How does a small protein hold on to a helix and its flanking loops, where greasy and aromatic side chains lie among polar and charged ones? It has to cover the former without stranding the latter away from water. That was the problem posed by this site on 2-C-methyl-D-erythritol 4-phosphate cytidylyltransferase from Cyanophyceae.

The target sequence was: MHVLIPAAGSGRRMEAGKNKLLIDLEGESLIYWTLKSVFSASLVSWVGIIGQPNDKKKLLNSVKKFSNEIEWINGGNTRQESVFNGLNSLPSNAEKVLIHDGARCLINPDLINKCALELEENDAVILATKVTDTIKIVDNEGYIQQTPNRQNLWAAQTPQGFLVKKLREAHEMAIEKNWKVTDDASLFEMLNWQVRIIEGNSSNIKITSPLDLQIAKLFLKDY

The starting design, a 64-residue minibinder, was: DPVLSDAELDALDARIRAAAANLRRRGDTEPVSVTFEGEEGTLTFTVSLEGKLSDVSTRENPAR

Here is the predicted structure of the unmutated complex.
């Protein structure tokens, strides 16, 4: 299984003024823990990190233990462009790919393998978790408009897995049609292509705030 | 802007260790839920016999 890791995220809420994936977490970079989990998945055979050229030296130095097993890919101006650059850098024999956020350092390796296996029967798969809170749709003035049926609501996570040929075609169509998306599954949905869900877990958080970092510290300790 | 203070983190760490130790002492195979109510938020998760955490849920309290 080939894995692409978008690593061009902003650290603005972390006040680092630099890539949040370089923030220290229990003596290693945040991205180190992500790679440790990804390389612990037995079906993973190739990993590409997609980052800004200015981050290359720092990111690769922070994961020196893995650096000989990682392909570097220069990112674009957006996550969407970065993923497309990654797709174009895949080996020619790559038929399937997982896209995994570099900021999801608590991903369970078994769930990575589960996504890889699901692509034997499906063209696209994502991890997601059931929404447990009642969700309200609110207008711009702060008035509640609707309460959607919670039973059909899921929060998307990564990995997101795809047939390479189809995901590349979806990105090419997005360029032609000027579609802007926040995840790769949305491109399949806009093409009316099916996306399968695998239930993930709530520990697979995306580190975006100081609280998320504190939670990650707790999860990384041996108890 | 950390949500938990160093003291709250230490208290939470101690609760996790106690929960895991209690499971091992009793020989219970079913994980236990831990809820931590701090000044700025509530954190809930599950602790296993092996000391692994899962099923995390957070709610931030209003500031002040």
């Amino acid at each position: 299984m080939h894995v692409l890791i978008p690593a061009a995220g902003s650290g603005r809420r972390m006040e680092a003024g630099k890539n949040k994936l370089l923030i220290d977490l229990e003596g290693e970079s945040l991205i180190y823990w992500t790679l440790k989990s990804v390389f612990s998945a037995s079906l993973v055979s190739w990993v590409g990190i997609i980052g800004q050229p200015n981050d290359k030296k720092k990111l690769l130095n922070s994961v020196k233990k893995f650096s000989n097993e990682i392909e570097w890919i220069n990112g674009g101006n957006t996550r969407q462009e970065s993923v497309f650059n990654g797709l174009n850098s895949l080996p020619s024999n790559a038929e399937k790919v997982l896209i995994h956020d570099g900021a999801r350092c608590l991903i369970n390796p078994d769930l990575i393998n589960k996504c890889a296996l699901e692509l034997e029967e499906n063209d696209a798969v994502i991890l997601a978790t059931k929404v447990t809170d009642t969700i309200k749709i609110v207008d711009n003035e702060g008035y509640i408009q609707q309460t959607p049926n919670r039973q059909n609501l899921w929060a998307a996570q990564t990995p997101q897995g795809f047939l390479v040929k189809k995901l590349r075609e979806a990105h090419e169509m997005a360029i032609e049609k000027n579609w802007k998306v926040t995840d790769d599954a949305s491109l399949f949905e806009m093409l009316n292509w099916q996306v399968r869900i695998i239930e993930g877990n709530s520990s697979n958080i995306k580190i975006t705030s100081p609280l998320d970092l504190q939670i990650a510290k707790l999860f990384l300790k041996d108890y | 802007d950390p949500v938990l203070s160093d003291a709250e983190l230490d208290a939470l760490d101690a609760r996790i260790r106690a929960a895991a130790a209690n499971l091992r002492r009793r020989g219970d195979t079913e994980p236990v839920s831990v809820t931590f109510e701090g000044e700025e938020g509530t954190l809930t998760f599950t602790v296993s016999l092996e000391g692994k955490l899962s099923d995390v849920s957070t709610r931030e309290n209003p500031a002040r």

All structures here were modeled, so every effect on binding is a prediction rather than a measurement. Each round edited the best binder so far, the baseline. Residues numbered above 200 belong to the target.

We begin with isoleucine in place of Ala20, a residue of the binder's helix that only grazed Tyr223. Predicted affinity increased over the start, and the edit was kept. Ile20 packed against Tyr223, probably because the longer side chain could cover a ring that a methyl group scarcely reached.

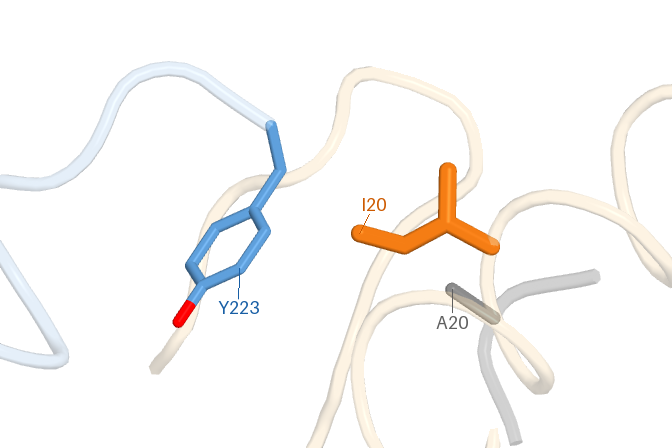
Isoleucine in place of Ala20 beside Tyr223, with the old side chain gray, the new one orange and the target blue. Here and below, any dashes link polar atoms that lie close in one sampled model; the text counts only contacts that most of the models share.

For round two, consider threonine in place of Leu9, a helix residue then lightly touching Gln214. It tended to worsen modeled binding and was dropped. No reliable pose emerged, but threonine is shorter, more polar and less suited to a helix, any of which might have mattered.

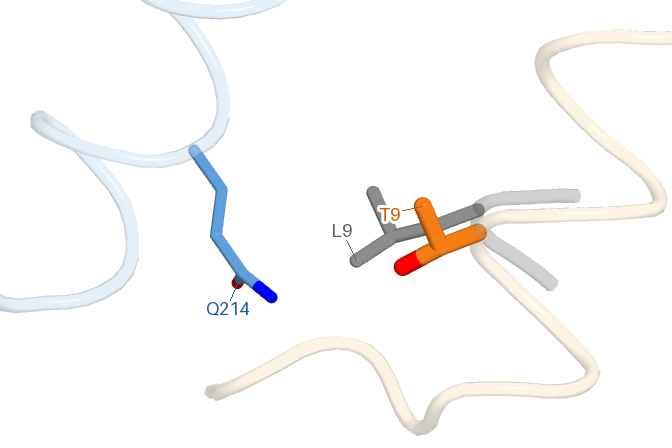
Threonine in place of Leu9, near the target's Gln214.

Round three put valine in place of Leu53, which lay on the third strand against Leu218, Phe219 and Tyr223. Adding this edit was expected to make binding far weaker, so leucine stayed. The variant could not be placed with confidence; perhaps valine could not span those three side chains.

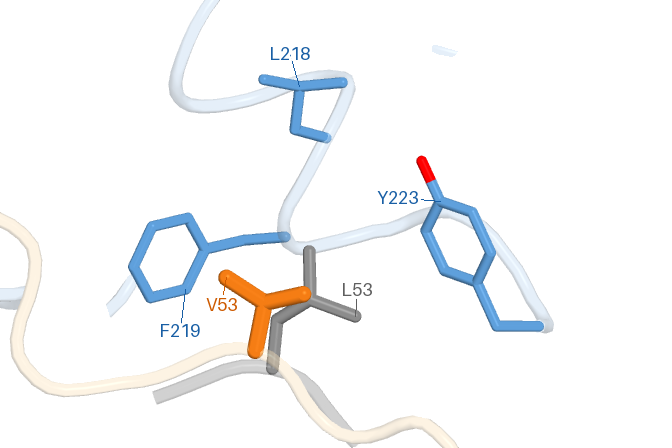
Valine in place of Leu53, with Leu218, Phe219 and Tyr223.

Round four paired valine in place of Arg17, a helix residue resting on Tyr223, with lysine in place of Leu43, which met Ile215 from the second strand. Computed affinity fell sharply, and the baseline stood. The pose was uncertain. Burying a charge against Ile215 was a plausible cause, though neither edit was tested alone.

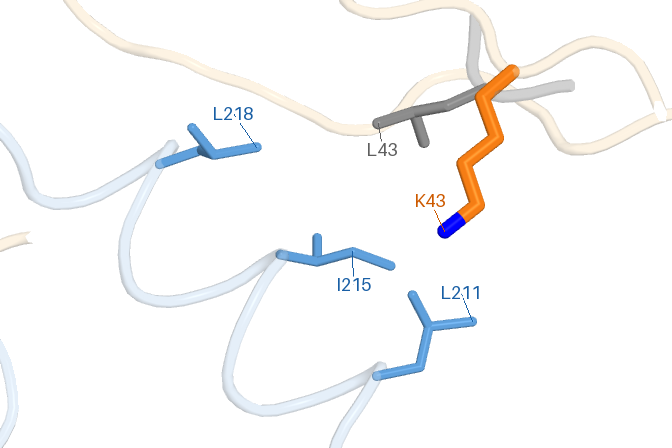
Lysine in place of Leu43, laid onto the earlier pose, with Leu211, Ile215 and Leu218.

Next consider glutamate in place of Leu9, the helix residue brushing Gln214. It greatly worsened predicted binding and was set aside, leaving no dependable pose. Glutamate suits helices reasonably well, so the two edits here together suggested a need for nonpolar bulk.

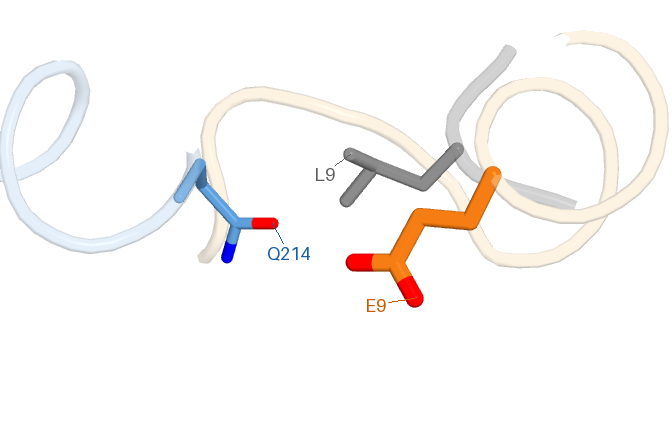
Glutamate in place of Leu9, beside Gln214.

Round six brought isoleucine in place of Leu53, the contact for Leu218, Phe219 and Tyr223, and glutamate in place of Asp55, a loop residue with a backbone hydrogen bond to Ser203. The pair was predicted to make binding much weaker and was discarded. Without a trustworthy structure, this round could not show which edit was responsible.

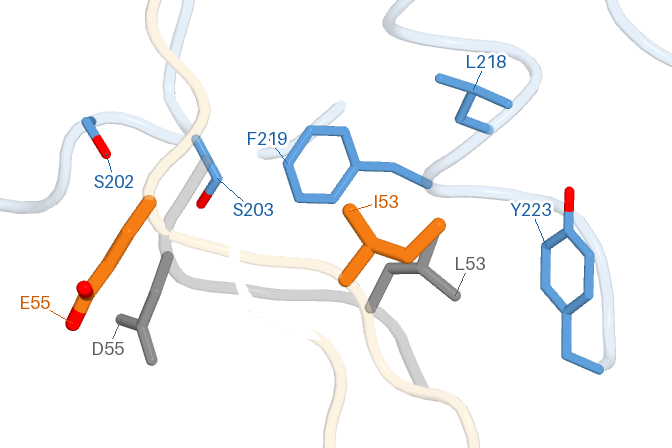
Isoleucine in place of Leu53 and glutamate in place of Asp55, with Ser202, Ser203, Leu218, Phe219 and Tyr223.

Round seven combined threonine in place of Val3, a loop residue skimming Leu211 and Gln214, with alanine in place of Leu12, which met Leu218 from the helix. Predicted affinity rose, and both edits joined Ile20 in the baseline. Thr3 grazed Pro210 and Gln214, while Ala12 still reached Leu218. The binder's Phe45 gained packing on Phe219, and its Asp13 lost a hydrogen bond to Tyr223. A smaller residue may have let the surfaces settle differently, but the credit belonged to the pair.

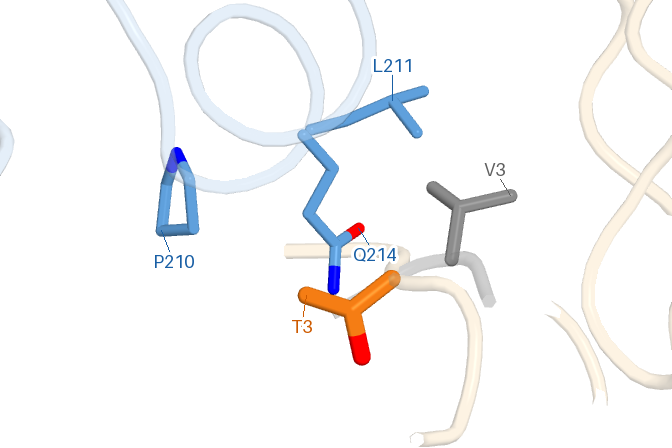
Threonine in place of Val3, with Pro210, Leu211 and Gln214.

Now consider isoleucine in place of Leu53 alone, again at the contact with Leu218, Phe219 and Tyr223. Modeled binding worsened severely, and leucine was retained. There was no convincing pose, but since the two residues are isomers, shape was the likely problem. Isoleucine, like valine, branches right beside the backbone.

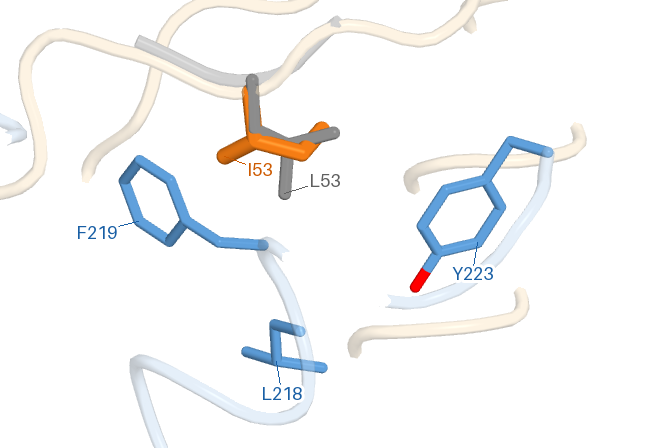
Isoleucine in place of Leu53, among Leu218, Phe219 and Tyr223.

Round nine put valine in place of Ala12, against Leu218, and proline in place of Ser54, a third-strand residue just touching Ser203 and Phe219. Adding both was expected to weaken binding greatly, and neither was kept. The binding geometry was unresolved. Proline could have disrupted the strand, or valine could have sat poorly in the helix.

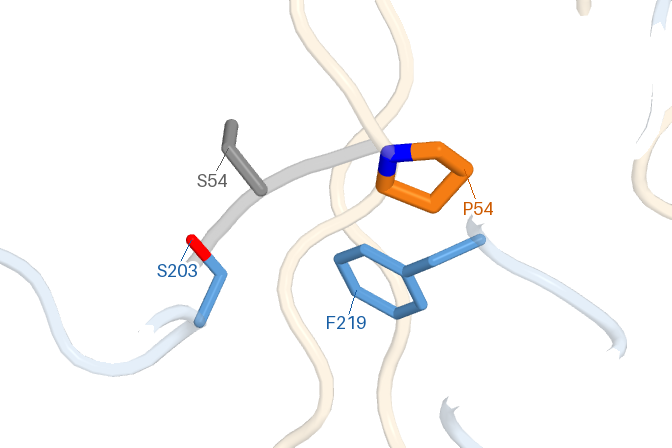
Proline in place of Ser54, overlaid on the earlier pose, with Ser203 and Phe219.

Round ten tried valine in place of Asp1, which brushed the target's Arg13 and Pro210, and phenylalanine in place of Leu53, the partner of Leu218, Phe219 and Tyr223. Computed affinity decreased, leaving the baseline unchanged. Val1 found no lasting contact. Phe53 kept both aromatic partners and made backbone hydrogen bonds to Asn201 and Ser203, but lost Leu218. That loss may have outweighed the gains, which included new hydrogen bonds from the binder's Asp13 and Arg17, though Val1 could also have contributed.

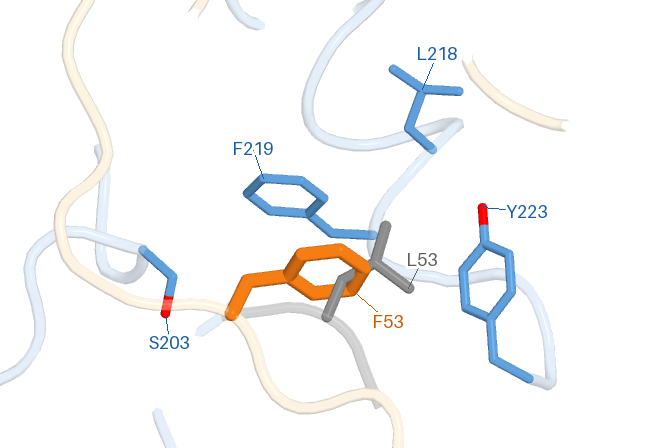
Phenylalanine in place of Leu53, with Ser203, Leu218, Phe219 and Tyr223.

Consider then arginine in place of Thr3, lightly touching Pro210 and Gln214, together with alanine in place of Asp13, the helix residue salt-bridged to Lys221. These tended to worsen predicted binding and were dropped. Both new residues made only glancing contacts, and while the binder's Leu4 gained packing on Gln214, Phe45 lost Phe219. Removing the charge pair was one reasonable explanation.

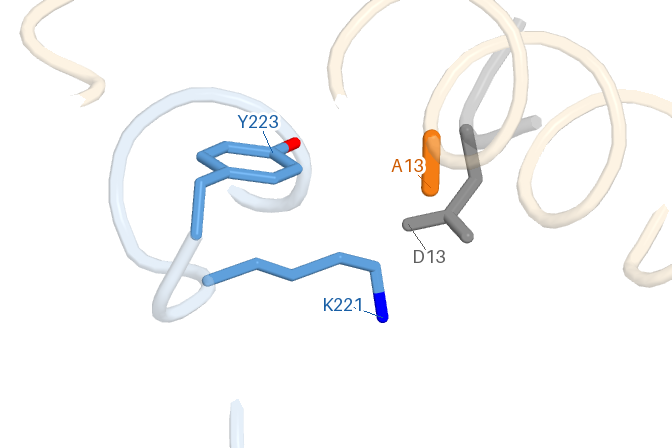
Alanine in place of Asp13, with Lys221 and Tyr223.

Round twelve put leucine in place of Phe45, which leaned on Phe219 from the second strand. This was predicted to make binding far weaker, so phenylalanine remained. No pose was secure; the larger ring may have supported the interface, the binder's own core, or both.

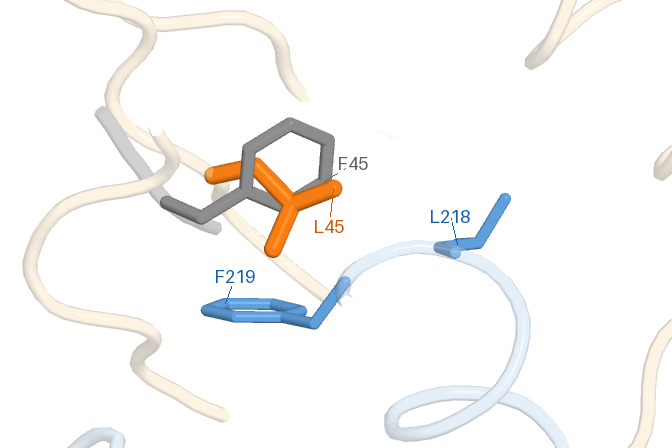
Leucine in place of Phe45, set on the earlier pose, with Leu218 and Phe219.

Round thirteen used lysine in place of Asp13, the partner of Lys221, and valine in place of Phe45, the partner of Phe219. Modeled affinity dropped steeply, and the baseline held. No credible arrangement emerged. Repulsion between the lysines and loss of the ring could each have contributed.

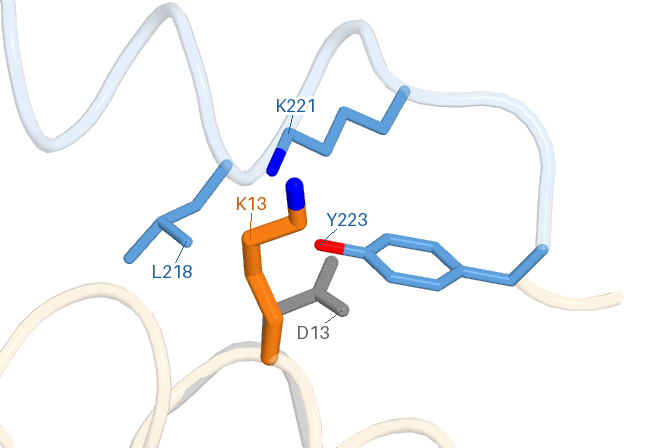
Lysine in place of Asp13, laid onto the earlier pose, with Leu218, Lys221 and Tyr223.

For round fourteen, consider aspartate in place of Asn22, on the helix, and valine in place of Gly41, on the second strand. Neither old residue had a steady target contact. Predicted binding improved greatly, and both edits entered the baseline. Asp22 still had no stable partner on the target, whereas Val41 packed against Leu211, and Phe45 lost its packing on Phe219. Valine plausibly added nonpolar contact and steadied the strand, although its effect was not isolated.

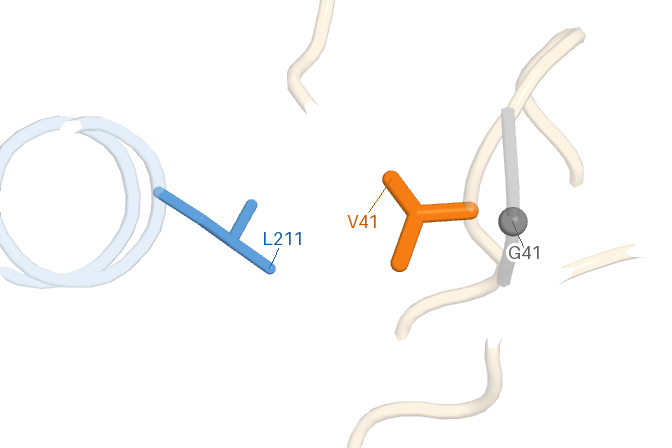
Valine in place of Gly41, beside Leu211.

Round fifteen put phenylalanine in place of Asp55, which by then only skimmed Ser202 and Ser203. Adding it was expected to make binding weaker, and aspartate stayed. Phe55 lay against Ser203, Ile215 and Phe219, with a backbone hydrogen bond to Ser202. However, the binder's Val56 lost its own bond to Ser202, Leu53 lost Leu218, and Asp13 traded its salt bridge for a hydrogen bond to Tyr223. The ring apparently gained contacts by displacing better ones.

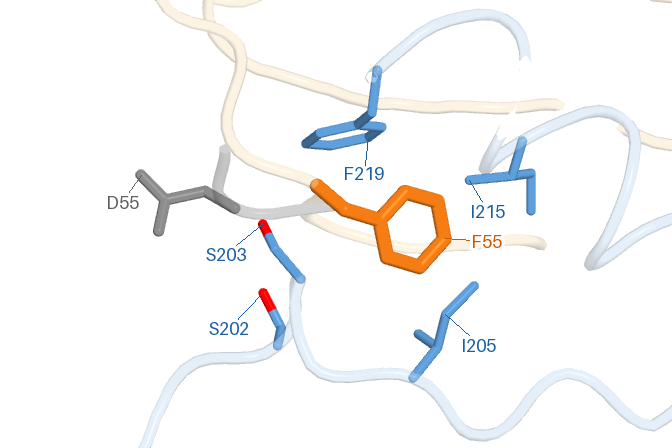
Phenylalanine in place of Asp55, with Ser202, Ser203, Ile205, Ile215 and Phe219.

Round sixteen joined valine in place of Leu4, a loop residue with a backbone hydrogen bond to Gln214, to leucine in place of Ile20, which rested on Tyr223. Predicted affinity fell far below the baseline, and both were discarded. Those two contacts survived, and Phe45 gained packing. But Asp13 again exchanged its salt bridge for a hydrogen bond, the binder's Arg24 let go of the Tyr223 backbone, and Val56 left Ile215. Small changes of shape may have shifted the whole interface.

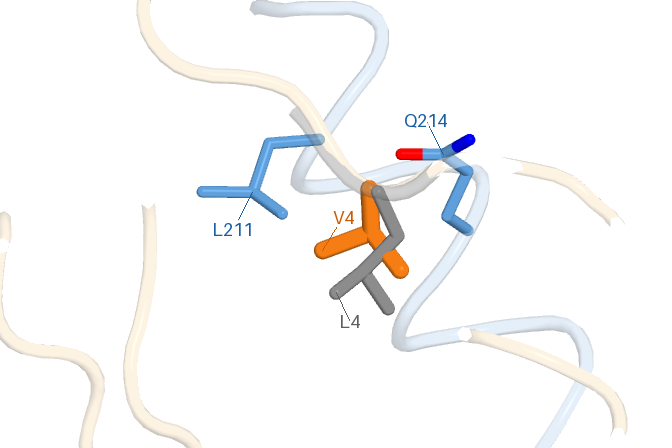
Valine in place of Leu4, with Leu211 and Gln214.

Consider next glutamine in place of Leu9, now packed against Gln214 and Leu218, with asparagine in place of Ser54, which grazed Ser203 and Phe219. Computed binding worsened greatly, and neither edit was kept. Gln9 retained Gln214 but lost Leu218, Asn54 made only faint contacts, and Arg24 lost its hydrogen bond to Tyr223. This fitted a preference for nonpolar bulk at position 9, without excluding a cost from Asn54.

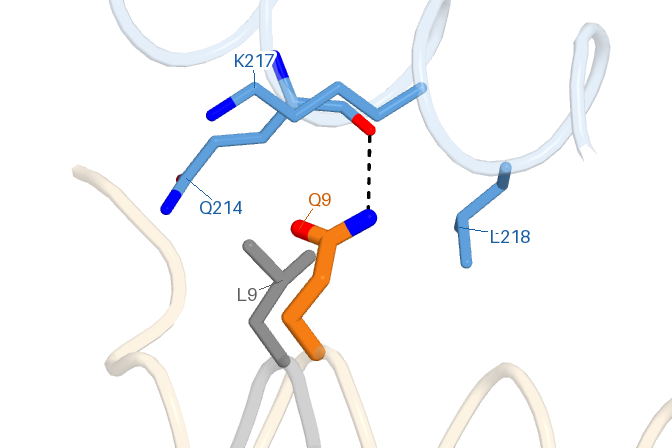
Glutamine in place of Leu9, with Gln214, Lys217 and Leu218.

The best design overall came from round fourteen and carried Thr3, Ala12, Ile20, Asp22 and Val41. It was predicted to bind far better than the start, with a confidently modeled interface.

Its sequence was: DPTLSDAELDAADARIRAAIADLRRRGDTEPVSVTFEGEEVTLTFTVSLEGKLSDVSTRENPAR

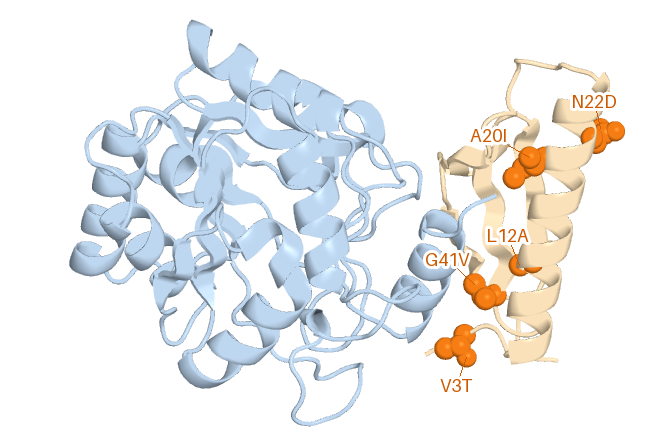
The final complex, with the target pale blue, the binder pale orange and side chains that differ from the start as orange spheres.

So what did this target want? The predictions favored a fitted nonpolar surface: Val41 and Thr58 on Leu211, Leu43 and Val56 on Ile215, Leu9, Ala12 and Ile16 on Leu218, and Ile20 joining Ile16 and Arg17 on Tyr223. Leucine at 53 spanned Leu218, Phe219 and Tyr223, and phenylalanine was preferred at 45. Around these lay polar anchors, with Asp13 paired to Lys221, Arg24 bonded to the Tyr223 backbone, and backbone hydrogen bonds linking Leu4 to Gln214 and Val56 to Ser202.

The predictions disfavored polar residues at 9, branching beside the backbone at 53, smaller side chains at 45 and a bulky ring at 55. Less certainly, because the edits came in pairs, they argued against a charge at 43, proline at 54 and losing the acid at 13. Added contacts seemed to help when the Leu53 packing and the salt bridge stayed intact.